Mutations of a helical minibinder against a DUF4363 family protein

A glutamate, flanked by other acidic residues where a short loop enters a helix, was the most distinctive feature of the site on the target, a DUF4363 family protein from Bacillales. All structures were modelled, and every effect reported here rests on a computed assessment of the interface rather than a measurement.

Target sequence: MKNWILLSSLLILISGCSNINGENEFYEQVNSIENALKDPDWKQLNLLGAKLEQLYRHNLWKIQLMGDEDEYESLQESINQLIAAIEEQDMTELKLEIASIKTYLEDIYSL

Starting binder sequence: GREFIKALIAFIEDLLAEAEQALGPQVVISQKIRRLLEDLRELYEQSERGWTREVEERLQRFYNQAMFLEMVAKQQIAAAANQ

Predicted starting complex, target first:
């Protein structure tokens, strides 16, 4: 019985190998911004955009190992444009940058 | 200096050949190694115009990436050999 608990704990650790915590946080944050567009609260969107930039800075060391220079520079640019689009309340540009950010994240974290 | 970039390019060329032979040219690790090689070649050309702080910073990042990709590639090559 106690061996089951130890095996389950070990399997949980092993099964988490393919999901990098930083990647999951990025996708979750982008999805939160996208979902907030359904009924926009621009004050909330400003906070969500700032959090996304913070996630980028916190994970930059890993992003630079996994992505090439063009990918992470483009990701940074798209995050900056997303924040600007939120400030201007430009829904069309906001959706465009969300799609771009998703694409760059997929390319960077695809190992 | 510039000779270090050239040595790193040669190292990455050999790593790419090994990864492509063992895993194929279309797998993600081979594609990322190839993109690093392109970046290093561009850096070598850039360094001809001067050894600037930007060149040094890019080289440090590319060197770190090279060590990381070599580790990942060797692990995947070893896994493929055990099947």

That glutamate, target Glu69, formed salt bridges with Arg58 and Arg61 on the binder's third helix. Binder Gln65 and Phe68 lay against target residues 65 to 67, while the second helix reached target Asp68 and the chain end at Leu111. Each design was made from the running best, initially the starting binder.

The first design combined Lys32Tyr, Arg58Lys and Arg61Tyr, and the running best was by far the better predicted binder of the two. No reliable pose emerged. Lys32 had hydrogen bonded to the backbone of target Met66, Asp107 and Ile108, and both arginines had paired with target Glu69. The tyrosines removed positive charge facing an acidic site, a plausible but unisolated cause.

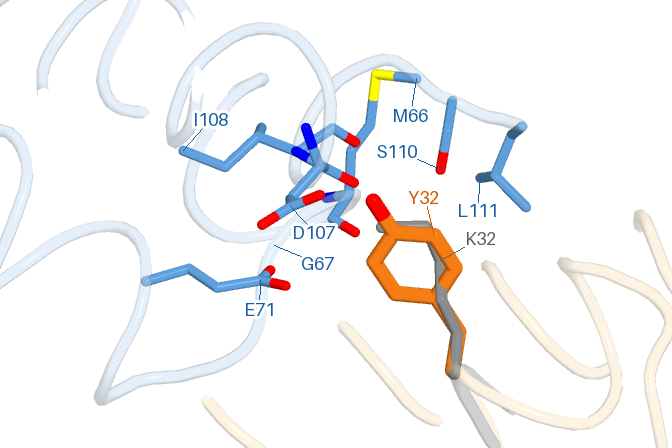
Lys32Tyr on the earlier pose near target Met66, Asp107 and Ile108, with the old side chain gray, the new one orange and target residues blue. These views use one predicted model apiece and draw its polar contacts as dashes; the discussion ignores those that don't recur across predictions.

Gln65His was predicted to enhance affinity and became the running best. Glutamine had hydrogen bonded to the backbone of target Leu65 and Gly67. Histidine kept the Leu65 bond and rested against target Met66 and Gly67, while binder Arg61 gained packing on target Tyr72. The added packing may have outweighed the backbone bonds lost here and at binder Lys32.

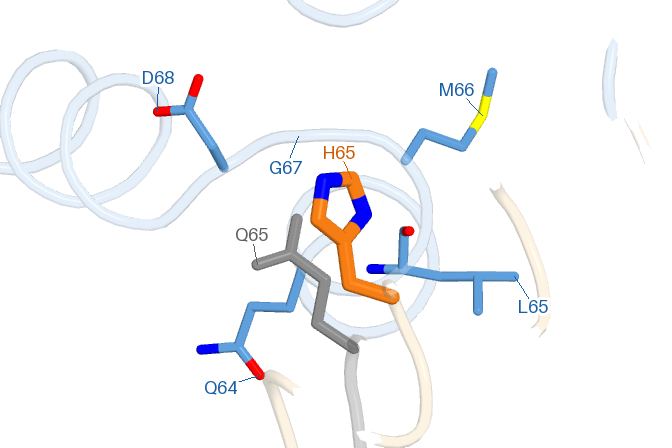
Gln65His beside target Leu65, Met66 and Gly67.

Predicted binding after Asp39His was greatly reduced. Asp39, on the second helix, had sat close to the like charges of target Asp68 and Glu69, so its removal might have been expected to help. The variant could not be placed with confidence, and the earlier contacts did not explain why.

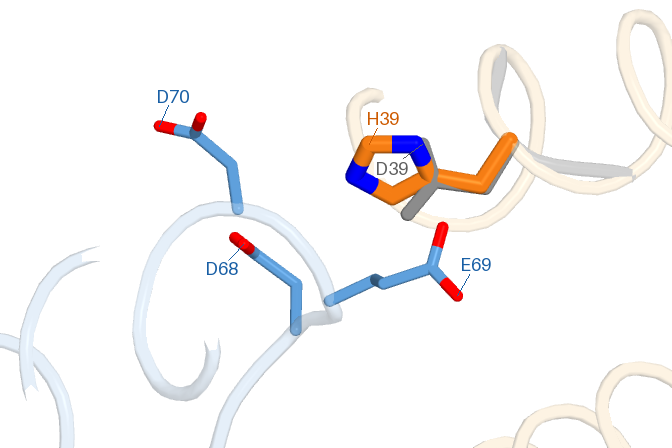
Asp39His on the earlier pose near target Asp68 and Glu69.

After Arg35His, predicted affinity was about the same, and the running best stood. A salt bridge with target Asp68 gave way to a hydrogen bond with the same residue, suggesting that a polar partner sufficed here.

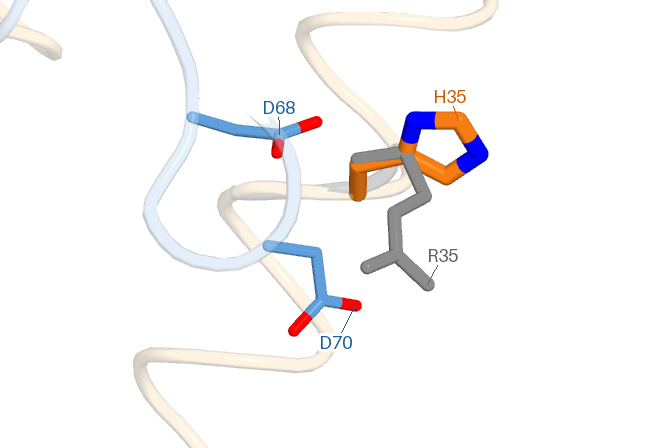
Arg35His near target Asp68 and Asp70.

Introducing Ile29Leu left modelled binding essentially intact, and it was not adopted. Both side chains, hydrophobic and equal in size, lay against target Leu111, so their branching appeared to matter little.

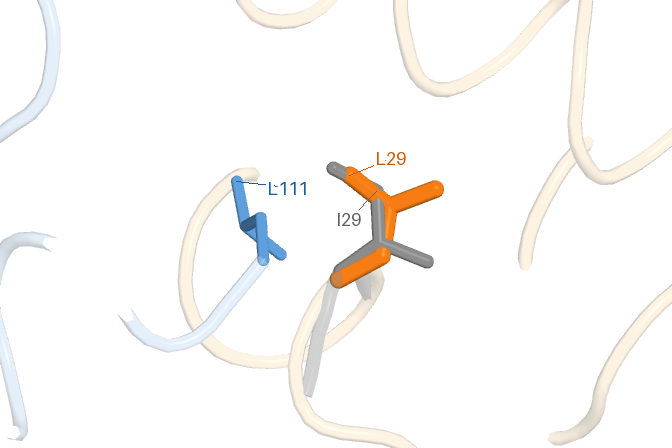
Ile29Leu beside target Leu111, with the old binder laid onto the new pose.

Between the running best and a design with Lys32Tyr, Arg58Lys and His65Tyr, the prediction strongly favored the running best. No dependable pose was found. Lys32 had paired with target Glu71 and bonded to the Asp107 backbone, Arg58 had paired with target Glu69, and His65 had fitted against the loop. Lost charge, shorter reach or added bulk could each have contributed.

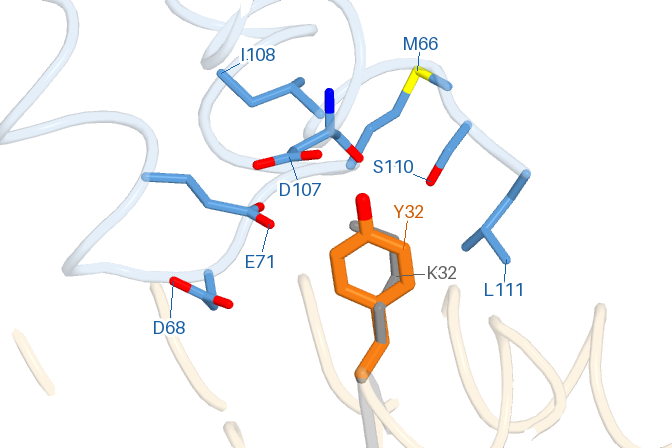
Lys32Tyr on the earlier pose near target Glu71, Asp107 and Leu111.

Lys32Glu, Arg58Asn and Phe68His together were predicted to reduce affinity sharply. The binding mode became uncertain. These mutations put a negative charge near target Glu71, removed a positive partner of target Glu69, and made the ring covering target Leu65 and Met66 more polar. All seemed unsuitable, though their effects were not separated.

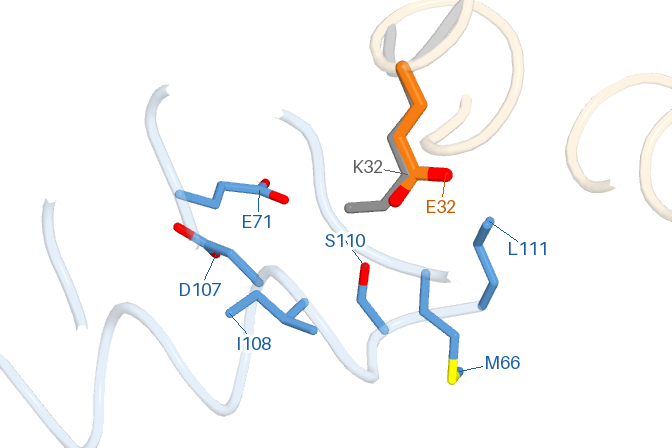
Lys32Glu on the earlier pose near target Glu71 and Asp107.

With Asp39Pro, Arg61Leu and His65Val, computed binding fell steeply. There was no trustworthy pose to inspect. Leucine could not reproduce the bonds of Arg61 to target Glu69 and Tyr72, nor valine the bond of His65 to the target Leu65 backbone. Proline may also have distorted the second helix.

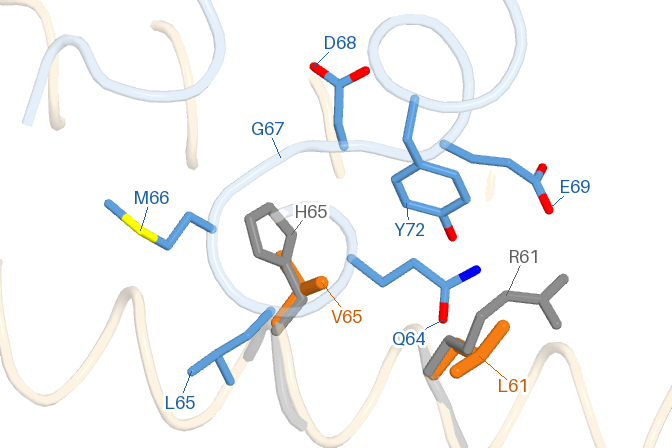
His65Val and Arg61Leu on the earlier pose near target Leu65, Glu69 and Tyr72.

After Arg58His, expected affinity was far lower. The model no longer settled on a pose. Histidine is shorter than arginine and mostly uncharged, so this single mutation suggested that the salt bridge to target Glu69 was an important anchor.

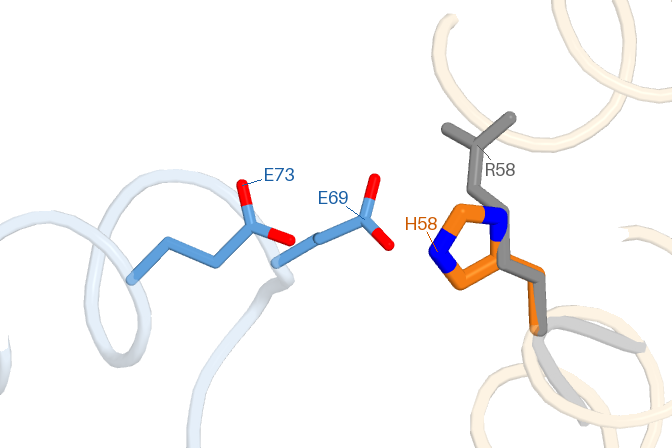
Arg58His on the earlier pose near target Glu69 and Glu73.

Introducing Val55Ile, Phe62Leu and His65Gln lowered predicted binding greatly. Position 55 had no lasting target contact with either side chain, Leu62 still touched target Glu69, and Gln65 regained its bond to the target Gly67 backbone. However, binder Arg61 lost its salt bridge to target Glu69, and binder Glu42 came near that like charge. A poorer setting for the glutamate, along with the lost histidine packing, may have been responsible.

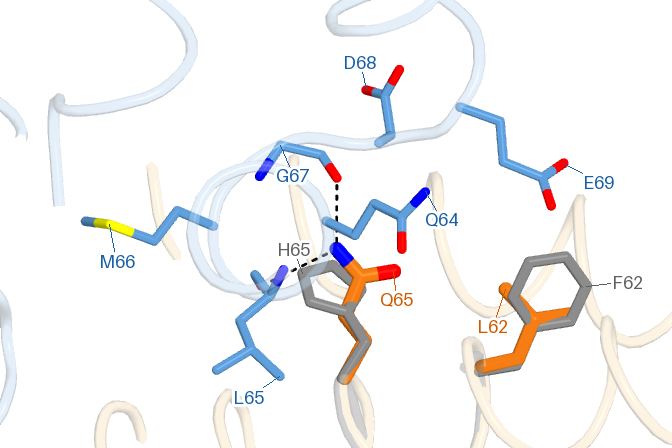
His65Gln and Phe62Leu near target Leu65, Gly67 and Glu69, with the old binder laid onto the new pose.

Set against the Leu69Ile variant, the running best was much the stronger predicted binder. Binder Leu69 had only grazed target Leu111, which did not account for the absence of a reliable pose. Isoleucine, branched near the backbone, may have fitted the third helix less well.

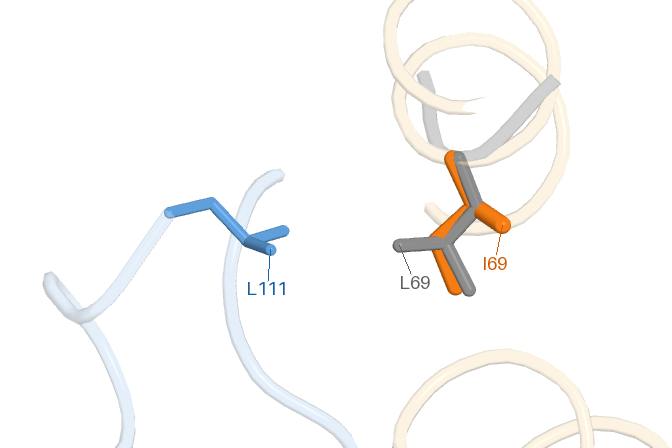
Leu69Ile on the earlier pose near target Leu111.

Ile33Thr, Asp39His and His65Gln together were predicted to enhance affinity, and this design became the running best. The pose shifted, although position 33 made no steady target contact before or after. His39 replaced a repulsive charge with a hydrogen bond to target Asp68 and packing on Asp68 and Glu69. Gln65 again bonded to the backbone of target Leu65 and Gly67. Binder Lys32 recovered its backbone bonds to target Met66 and Ile108 but left Glu71, and both it and binder Ile29 drew away from target Leu111. Since Asp39His alone had fared badly, the gain apparently depended on the combination.

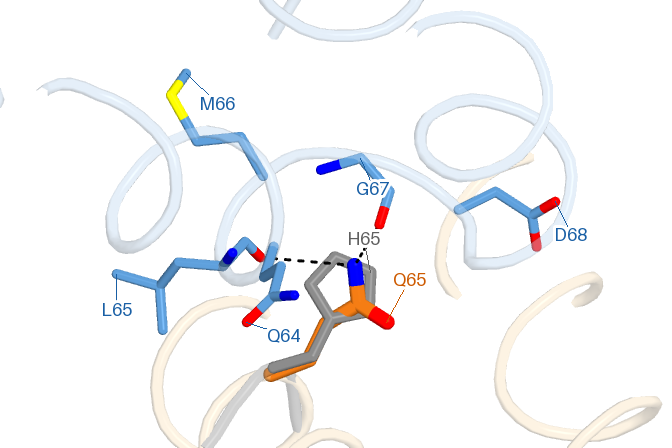
His65Gln near target Leu65 and Gly67, with the old binder laid onto the new pose.

Modelled binding after Met71Phe was much weaker. Methionine had brushed target Ile14, whereas phenylalanine found no steady contact. The pose moved, and binder Gln76 lost a hydrogen bond to the backbone of target Leu111, perhaps because the rigid ring changed how the third helix sat.

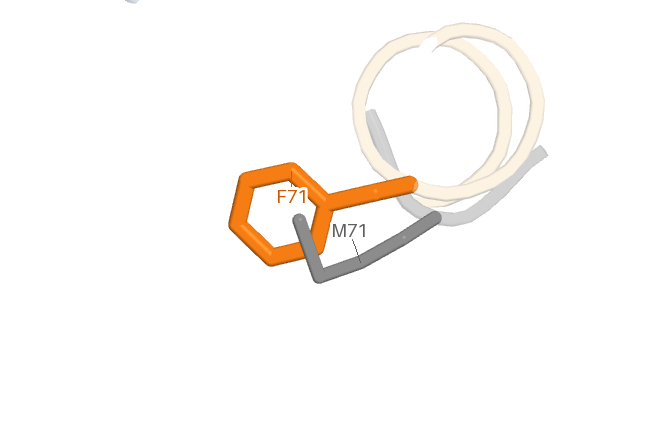
Met71Phe, with the old binder laid onto the new pose and no target residue close enough to be drawn.

After Val28Pro, His39Asp and Gln65Arg, predicted affinity was lower. Pro28 kept the packing on target Ser110 and Leu111. Arg65 lay along the loop and bonded to the target Gly67 backbone, but no longer to that of Leu65. Asp39 gave up the histidine's contacts and restored a like charge near target Glu69. Either loss could have contributed.

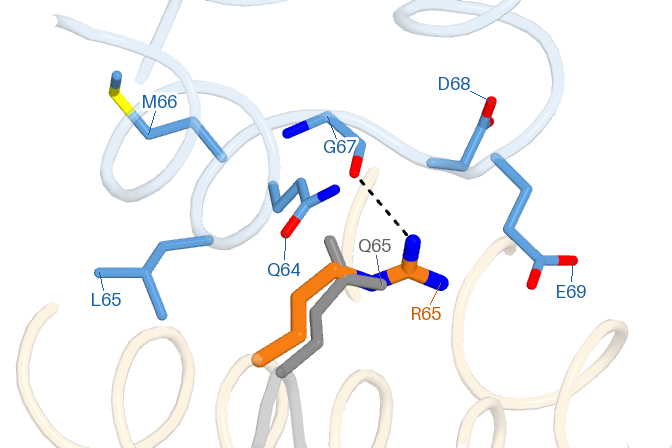
Gln65Arg beside target Leu65, Gly67 and Asp68.

Introducing Gln65Asn, Phe68Tyr and Gln76Asp lowered computed binding sharply. No convincing pose remained. The shorter side chains at 65 and 76 may have failed to reach the target backbone, while tyrosine brought a hydroxyl toward hydrophobic target Leu65, Met66 and Leu111.

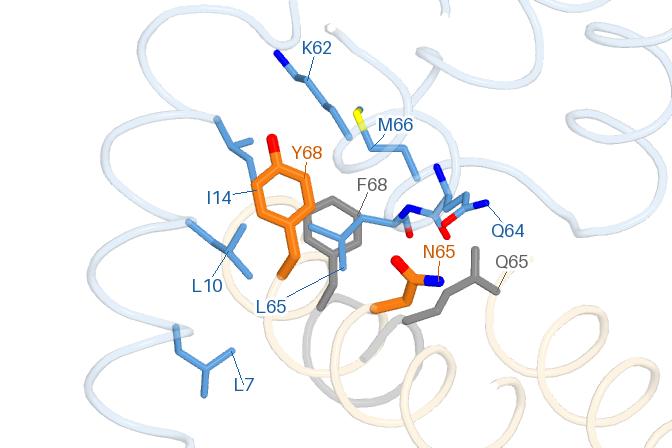
Phe68Tyr and Gln65Asn on the earlier pose near target Leu65 and Met66.

Of the running best and the Gln76Leu variant, the running best was predicted to bind far better. The variant's placement was uncertain. Leucine could not make the glutamine's hydrogen bond to the backbone of target Leu111, which suggested that this bond helped secure the target's chain end.

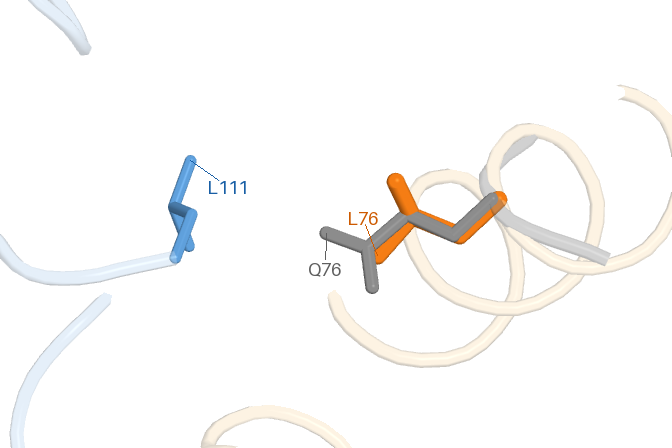
Gln76Leu on the earlier pose near target Leu111.

The best design overall carried Ile33Thr and Asp39His, with position 65 returned to glutamine. Its interface was modelled with confidence, and it was predicted to bind far better than the starting binder.

Final binder sequence: GREFIKALIAFIEDLLAEAEQALGPQVVISQKTRRLLEHLRELYEQSERGWTREVEERLQRFYNQAMFLEMVAKQQIAAAANQ

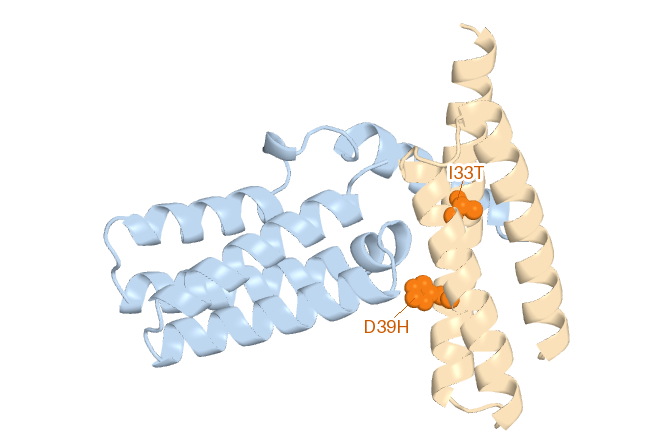
The final complex, with the target pale blue, the binder pale orange and the side chains that differ from the start as orange spheres.

The predictions favored long, positive side chains at binder positions 58 and 61 to meet target Glu69, with Phe62 packed alongside. They also favored hydrogen bonds to the target backbone from Lys32, Gln76 and glutamine or histidine at 65, and hydrophobic cover from Phe68 and Val28 over target Leu65, Met66 and Leu111. The evidence was most direct for Arg58 and Gln76, since Lys32, Arg61, Phe62, Phe68 and Val28 were changed only in combinations. Histidine at 39 suited target Asp68 and Glu69, but was favored only alongside Thr33 and Gln65. Position 35 accepted arginine or histidine, and position 29 isoleucine or leucine. The predictions argued against removing positive charge facing the acidic patch, giving up the bond from Gln76, and placing isoleucine at binder position 69 or phenylalanine at 71, slight as the contacts there were.